Researcher: The target is a bacterial repeat domain-containing protein: MVLAALLVIVASAACDNGPMEAGERGHDESGEESNASLTKTDVFDQTRGGARLILRWNETEQAFVGTAENVTSGVIRRVRVEVHLSNGTELGPTTPTDLASGESMPVRLDARGQVFDRWSAHAEVG

The starting nanobody, numbered sequentially along its chain, is: QVQLVESGGGLVQAGGSLRLSCAASGFTISVWRMEWYRQAPGKEREGVARSSGNGHGTRYADSVKGRFTISRDNAKNTVYLQMNSLKPEDTAVYYCNVGALGYGGSAFNYWGQGTQVTVSA

Predicted starting complex, target first:
């Protein structure tokens, strides 16, 4: 019930946010997950770079909904989320943000208008 | 169902103080990033203050640093915004929100009615 009402605001997060030009990470050598292997009833639950992403498809909302949690004792910089759909579309990344130790944030990626049957996701950091 | 209910606004003279409350229900605020936003007539909504989950710090807009303090009481599931040394330019509707990672759509947001703060010269 609670989760169904939780939508992601796209708007301003701009409380005293210094501009960060990313030292973007290069593509990892085995980083191509070429298939969207999860079905619309599966739950994604993986930790990458200390950020635990739990994400699922919400049919009513036509969106991927979940949480990102920093499971480390330090700050994780520039956390962002992407979803890959079986139709070839990539959703995201979400706007990069830092997560304090133990902090969680809701995650929402709108997929309105997308036709797909499988998906995958990952969190990026740094 | 998640609800955020803002209260504590009102009319105050410049230099005065107000304390806003944001009572949360449908979730427990302790690990979540909680934020205050404001919107003056004819202006874009702007972030005012942020409290990181698990007590890991606060951030403020430059225009309110030193005057406003965000805090929370996890036992009451409530976030506060103490506003001191108020100026006419602080006049706005104030909203509280849960910080989120988002992409696309008309993003959902926990705007209630907000609470009006009016600061007279």
């Amino acid at each position: 019930m609670v989760l169904a009402a939780l939508l992601v605001i796209v708007a301003s997060a701009a409380c005293d946010n210094g501009p960060m030009e990313a030292g973007e990470r290069g593509h990892d050598e085995s980083g191509e997950e070429s298939n969207a292997s999860l079905t619309k009833t599966d739950v994604f639950d993986q930790t990458r770079g200390g950020a635990r992403l739990i994400l699922r498809w919400n049919e009513t909302e036509q969106a991927f909904v979940g949480t990102a949690e920093n499971v480390t004792s330090g700050v994780i910089r520039r956390v962002r989320v992407e979803v890959h759909l079986s139709n070839g579309t990539e959703l995201g990344p979400t706007t990069p943000t830092d997560l304090a130790s133990g902090e969680s944030m809701p995650v929402r990626l709108d997929a309105r208008g997308q036709v797909f049957d499988r998906w995958s996701a990952h969190a990026e950091v740094g | 169902q998640v609800q955020l209910v803002e209260s504590g606004g009102g009319l105050v003279q410049a230099g005065g103080s107000l304390r806003l409350s944001c009572a949360a229900s449908g979730f427990t605020i302790s690990v979540w990033r909680m934020e205050w936003y404001r919107q003056a007539p004819g202006k874009e909504r702007e972030g005012v203050a942020r409290s990181s989950g698990n007590g890991h710090g606060t951030r403020y807009a430059d225009s309110v640093k030193g005057r406003f303090t965000i805090s929370r009481d996890n036992a009451k599931n409530t976030v506060y915004l103490q506003m001191n040394s108020l100026k006419p330019e602080d006049t706005a509707v104030y909203y509280c929100n849960v910080g989120a990672l988002g992409y696309g759509g008309s993003a959902f947001n926990y705007w209630g009615q907000g609470t009006q703060v009016t600061v007279s010269a």

Modeller: Every structure and outcome here comes from a prediction, and none from a laboratory measurement.

Researcher: The first step is G104D, in the binder's CDR3. What happens?

Modeller: It is expected to reduce affinity sharply. The binder's Gly104 only grazes the target's Asp110, and with aspartate there no reliable pose emerges. The new negative charge may repel Asp110, or the loop may need glycine's flexibility.

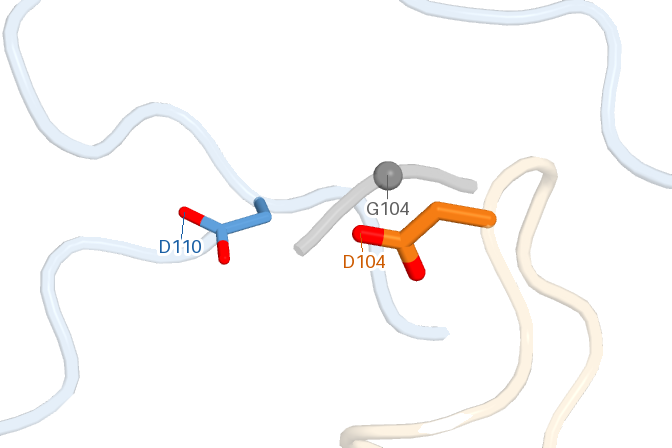
G104D near the target's Asp110, with the old side chain gray, the new one orange and target residues blue. Each close-up shows one of several predicted models, with close polar atoms joined by dashes; the text follows the consensus of the predictions, so the two can differ.

Researcher: What about Y103G, next door?

Modeller: A large loss of affinity is predicted. In the parent, still the starting design, Tyr103 rests against the target's Leu91, Gly92 and Leu109, and forms backbone hydrogen bonds with its Arg108 and Asp110. The glycine variant cannot be placed with confidence. Removing the ring while creating a run of glycines probably leaves the loop too floppy.

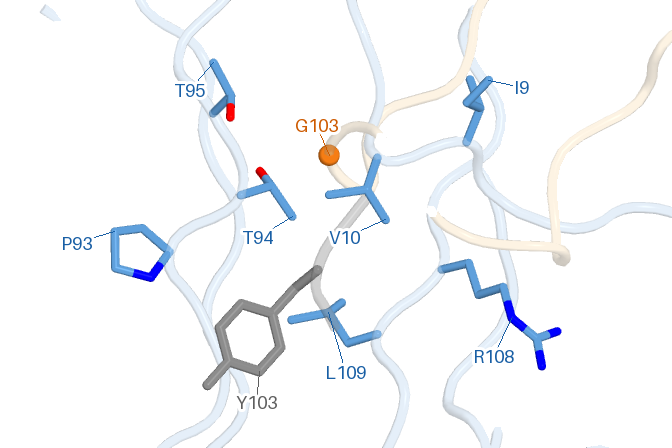
Y103G, with the target's Thr94, Arg108 and Leu109.

Researcher: And A49L+A107V+Y110N, in the framework and CDR3?

Modeller: Together they are expected to reduce affinity, so the parent stays. None of these binder positions had a steady contact, and afterwards only Val107 brushes the target's Arg108. The pose shifts, and in CDR2 Gly53 loses its hydrogen bond to the target's Glu103, although Ser52 now leans on that residue. The contacts do not reveal which substitution is responsible.

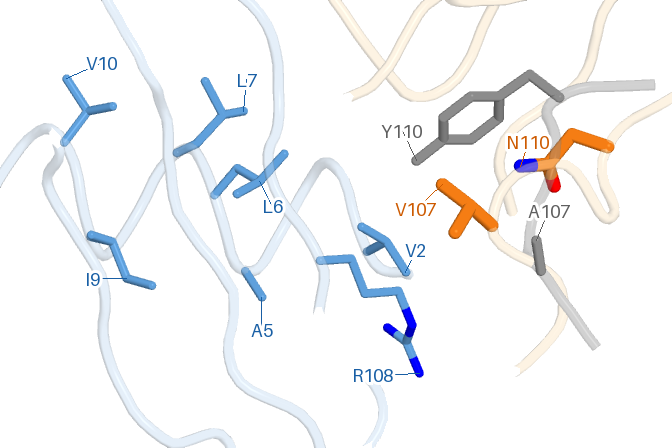
A107V and Y110N, with the target's Arg108, Leu6 and Leu7.

Researcher: How does G99P+G102S+Y103S fare, all in CDR3?

Modeller: This combination is expected to enhance affinity and becomes the parent. Where the binder's glycines made only glancing contact, Pro99 packs against the target's Met105 and Ser102 forms a backbone hydrogen bond with its Thr95. Ser103 gives up the tyrosine's packing and backbone bonds, while the shifted pose brings the binder's Tyr110 onto the target's Pro106.

Replacing glycines may stiffen the loop in a useful shape, though no single substitution can take the credit. In this setting the ring at 103 is dispensable.

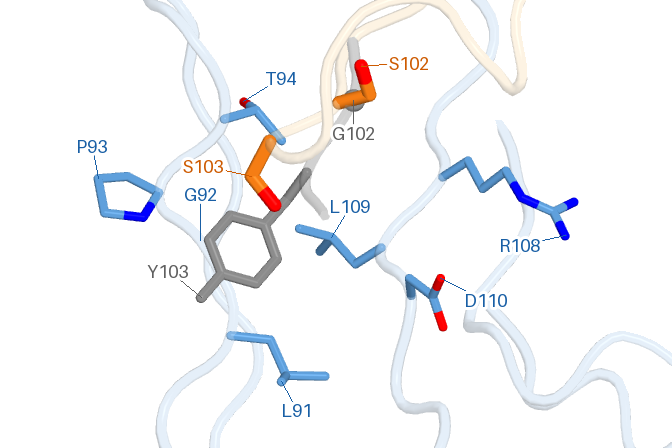
Y103S and G102S, with the target's Gly92, Thr94, Arg108 and Leu109.

Researcher: Next comes L101Y+F108Y, also in CDR3.

Modeller: Predicted affinity falls steeply. The binder's Leu101 sits against the target's Thr94, Thr97 and Val107, with backbone bonds to its Pro106 and Arg108. Tyrosine keeps these, reaches the target's Ala68, Val79 and Met105, and hydrogen-bonds to its Thr97 backbone.

However, the pose moves, the binder's Ser102 loses its bond to the target's Thr95, and Tyr108 lacks the phenylalanine's contact with the target's Asp110. A rigid ring at 101 may displace the loop, but the two substitutions are not separated.

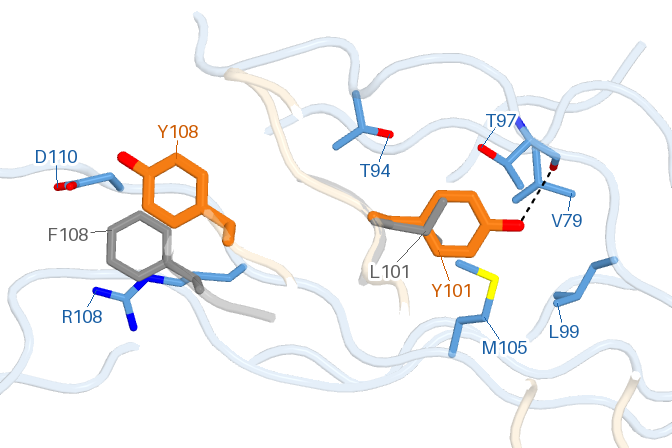
L101Y and F108Y, with the target's Val79, Thr97, Met105 and Arg108.

Researcher: What does A100D do in the same loop?

Modeller: It is expected to reduce affinity greatly. The binder's Ala100 lies against the target's Pro106, and the aspartate variant has no dependable pose. Pressing a charge onto that nonpolar ring would probably cost hydration without offering a partner in return.

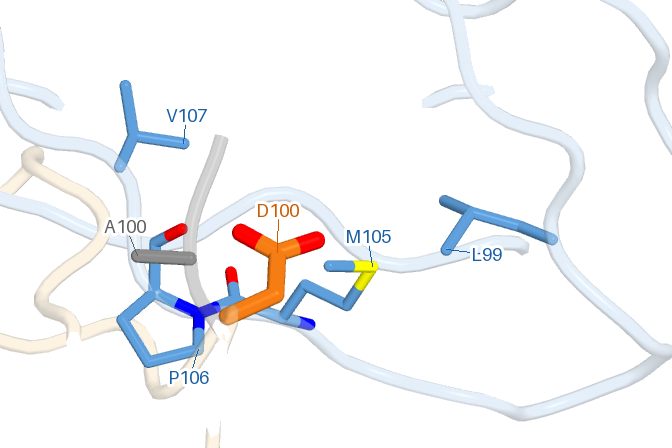
A100D, with the target's Met105, Pro106 and Val107.

Researcher: Suppose both CDR2 and CDR3 change, with G53L+L101I+Y110K.

Modeller: The prediction is a severe drop in affinity, with no trustworthy pose. That puts in doubt the binder's Gly53 backbone bond to the target's Glu103, the anchoring by Leu101, and the packing of Tyr110 on the target's Pro106. Added bulk at 53, branching near the backbone at 101 or charge at 110 could each contribute.

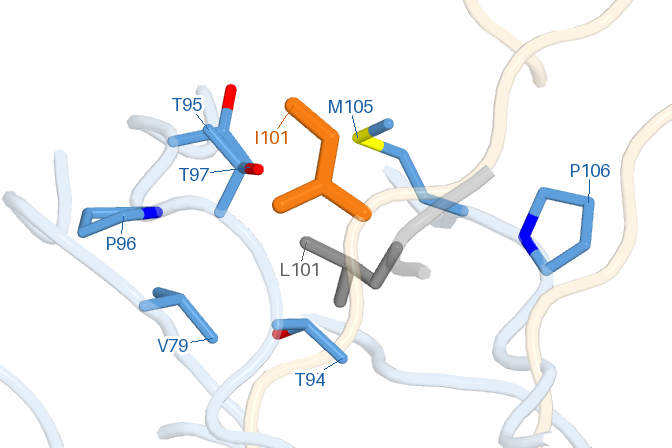
L101I, with the target's Thr94, Thr97, Met105 and Pro106.

Researcher: And Y110I alone?

Modeller: Affinity is expected to stay about the same, and the parent is kept. The binder's Tyr110 touches the target's Pro106, whereas isoleucine makes no lasting contact. That suggests this piece of packing contributes little.

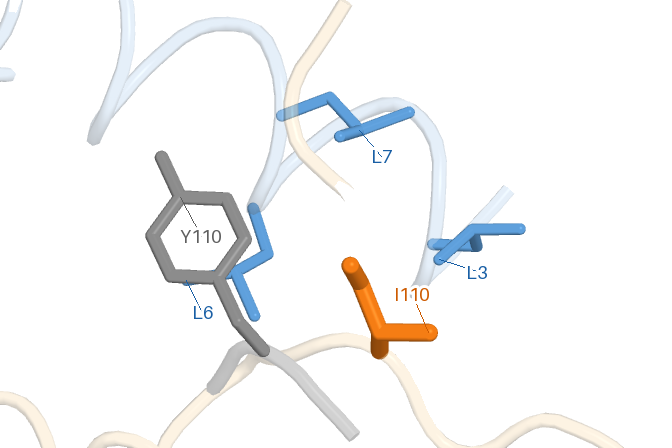
Y110I, with the target's Leu3, Leu6 and Leu7.

Researcher: What comes of L101M+F108I?

Modeller: Affinity is expected to rise, and this pair is carried forward. In a shifted pose, the binder's Met101 retains leucine's packing and backbone bonds and extends to the target's Val79, Arg80 and Met105. Ile108 drops the phenylalanine's contacts with the target's Arg108 and Asp110.

A flexible, unbranched side chain plausibly fills this largely nonpolar patch without forcing the loop aside. Still, the gain belongs to the pair.

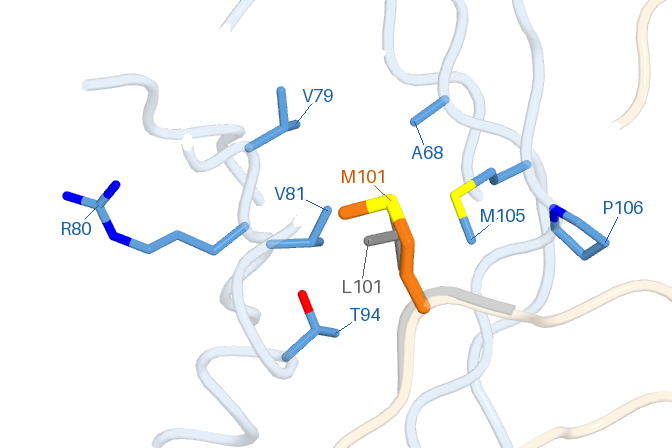
L101M, with the target's Val79, Arg80, Thr94 and Met105.

Researcher: Back in CDR2, what about G53N?

Modeller: That is expected to reduce affinity. The binder's Asn53 keeps the backbone bond to the target's Glu103, packs against it, and adds a hydrogen bond to the target's Ser101 backbone. Its neighbours pay as the pose shifts: Asn54 loses its bond to the target's Gly102, and His56 its packing on the target's Ala100 and Ser101. This turn seems to fit best without a side chain at 53.

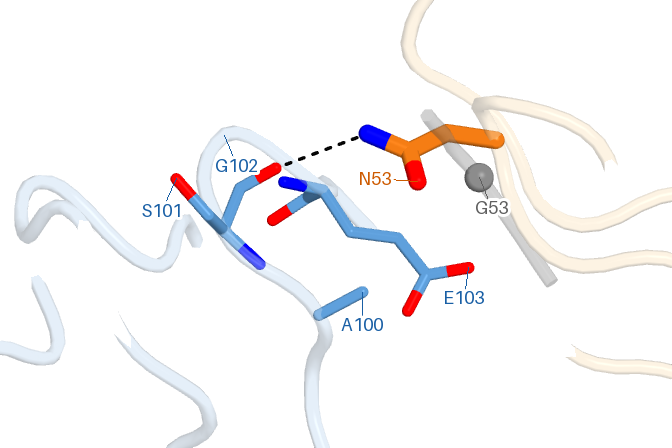
G53N, with the target's Ala100, Ser101, Gly102 and Glu103.

Researcher: How about A100V in CDR3?

Modeller: Valine is expected to enhance affinity, giving a new parent. It keeps alanine's contact with the target's Pro106 and also reaches its Val107. The pose adjusts: the binder's Trp32 leaves the target's Thr67 and Met105, and Asn54 trades its bond to the target's Gly102 for packing. A compact nonpolar side chain that favours an extended backbone probably suits a position lying along a target strand.

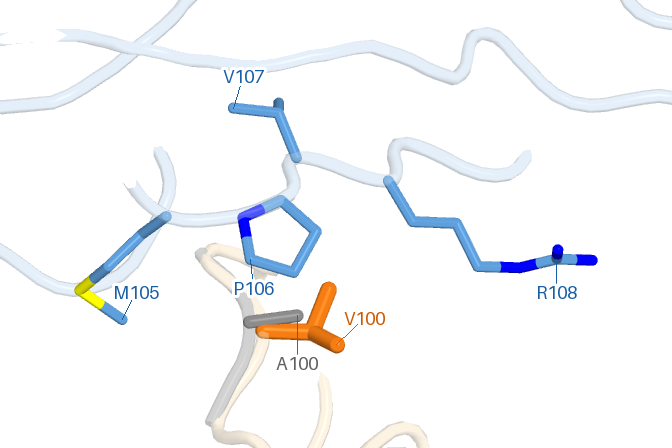
A100V, with the target's Pro106, Val107 and Arg108.

Researcher: And one carbon more, with V100L?

Modeller: A major reduction in affinity is expected. The binder's Val100 fits against the target's Pro106 and Val107, but leucine yields no credible pose. Since alanine and valine are both accommodated, the likely problem is leucine's longer reach in a tight space.

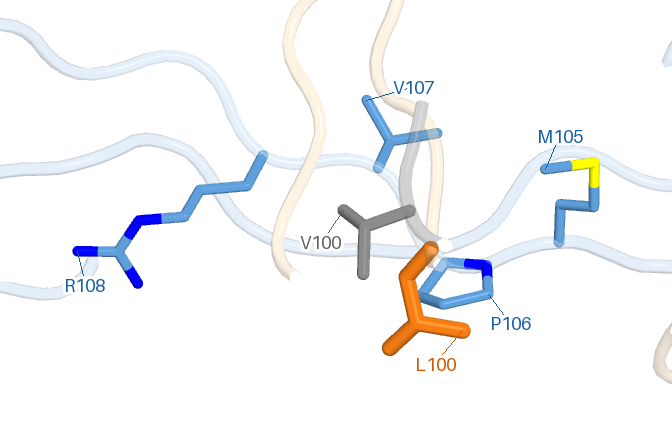
V100L, with the target's Met105, Pro106 and Val107.

Researcher: What is the outlook for G53P?

Modeller: Predicted affinity goes down. Proline touches the target's Glu103 but loses glycine's backbone bond to it, consistent with proline having no amide hydrogen to donate. The pose shifts, and the binder's Arg33 loses its bond to the target's Thr97, while Asn54 and His56 lose packing on the target's Gly102 and Ala100. As with asparagine, a side chain here appears to unsettle nearby contacts.

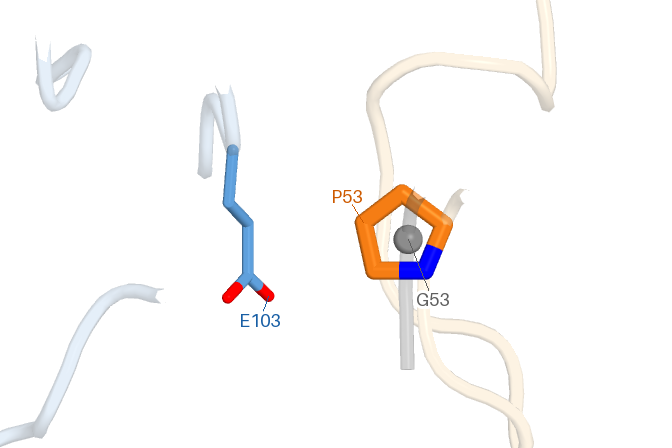
G53P, with the target's Glu103.

Researcher: And proline in CDR3, with S103P?

Modeller: It is expected to reduce affinity. The binder's Ser103 only skims the surface, whereas proline packs against the target's Gly92 and Leu109. Elsewhere, the binder's Asn54 and Gly105 gain hydrogen bonds to the target's Gly102 and Thr95. These added contacts do not explain the decline, though proline might strain the loop.

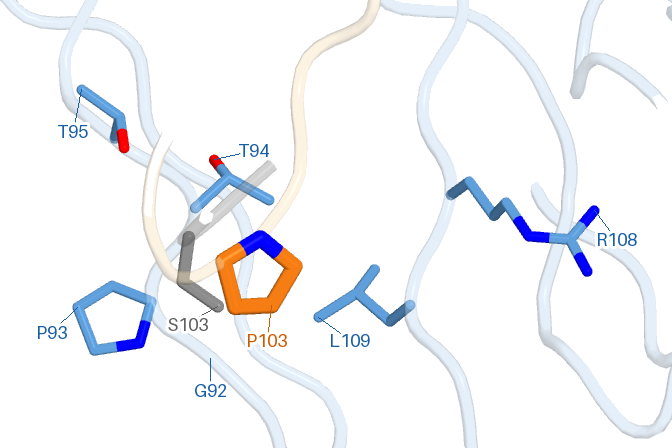
S103P, with the target's Gly92, Thr94 and Leu109.

Researcher: What happens with S52Y+P99V+M101I?

Modeller: Affinity is expected to fall a long way, and no convincing pose remains. In the parent, Ser52 just grazes the target's Glu103, Pro99 rests on its Met105, and Met101 spans the patch around its Val79 and Val107. Tyrosine could crowd CDR2, valine could relax CDR3, and isoleucine lacks methionine's reach. Both variants with Ile101 fare badly, but each carries other substitutions.

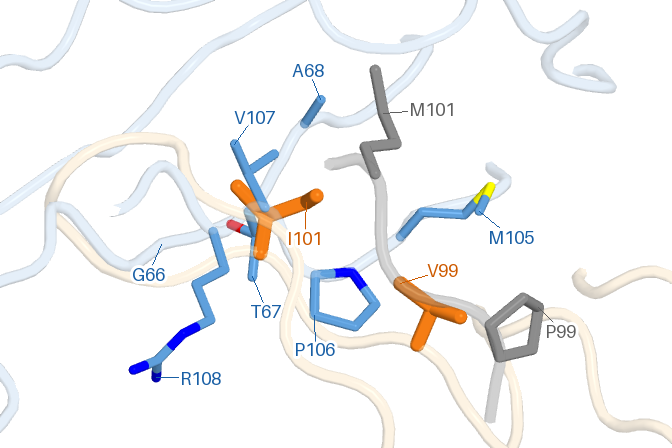
M101I and P99V, with the target's Met105, Pro106 and Val107.

Researcher: And S102Q, in CDR3?

Modeller: Glutamine is expected to reduce affinity substantially. It lies against the target's Arg108 and loses serine's backbone bond to its Thr95. As the pose moves, the binder's Arg33, Met101 and Tyr110 lose contact with the target's Thr97, Thr94 and Pro106, respectively. The longer side chain probably pulls the loop out of position.

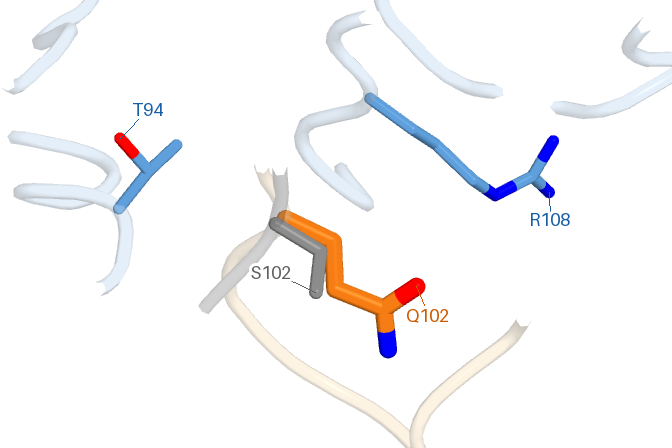
S102Q, with the target's Thr94 and Arg108.

Researcher: Which design comes out best overall?

Modeller: The one carrying G99P+A100V+L101M+G102S+Y103S+F108I. It has a confidently modelled interface and is expected to bind far more strongly than the start: QVQLVESGGGLVQAGGSLRLSCAASGFTISVWRMEWYRQAPGKEREGVARSSGNGHGTRYADSVKGRFTISRDNAKNTVYLQMNSLKPEDTAVYYCNVPVMSSGGSAINYWGQGTQVTVSA

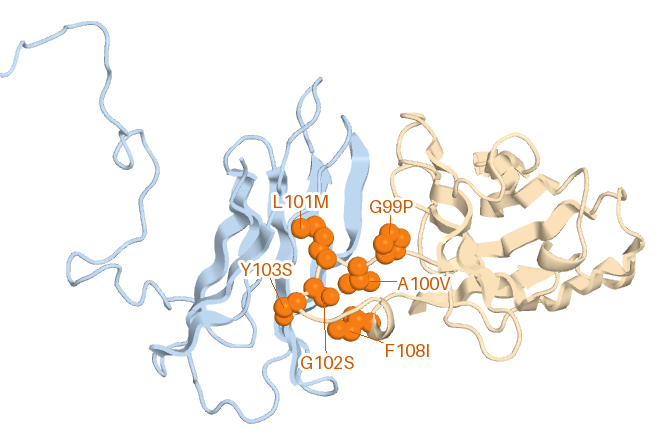
The final complex, with the target pale blue, the binder pale orange and side chains that differ from the start as orange spheres.

Researcher: So what does this target want from a binder?

Modeller: The predictions favour a CDR3 whose backbone pairs with the target's Pro106 and Arg108 through position 101, and with its Thr95 through 102. The preferred side chains are a compact valine at 100, a flexible nonpolar methionine at 101 and a small serine at 102. Pro99 and Ser103 accompany them, although those two and the choices of Met101 and Ser102 all arrive in combined steps. Position 110 tolerates isoleucine.

The other loops hold the adjoining surface. The binder's Val31 and Trp32 meet the target's Ser104, and Arg33 supplies a positive charge for a salt bridge with its Glu103. The binder's Gly53 bonds to that same glutamate, while Asn54 and His56 bond to the target's Ser101 backbone.

The predictions disfavour aspartate at binder positions 100 and 104, leucine at 100, glutamine at 102, glycine or proline at 103, and replacing Gly53. Tyrosine and isoleucine at 101 are suspect too. Extra contacts seem to help only when the loops keep their fit.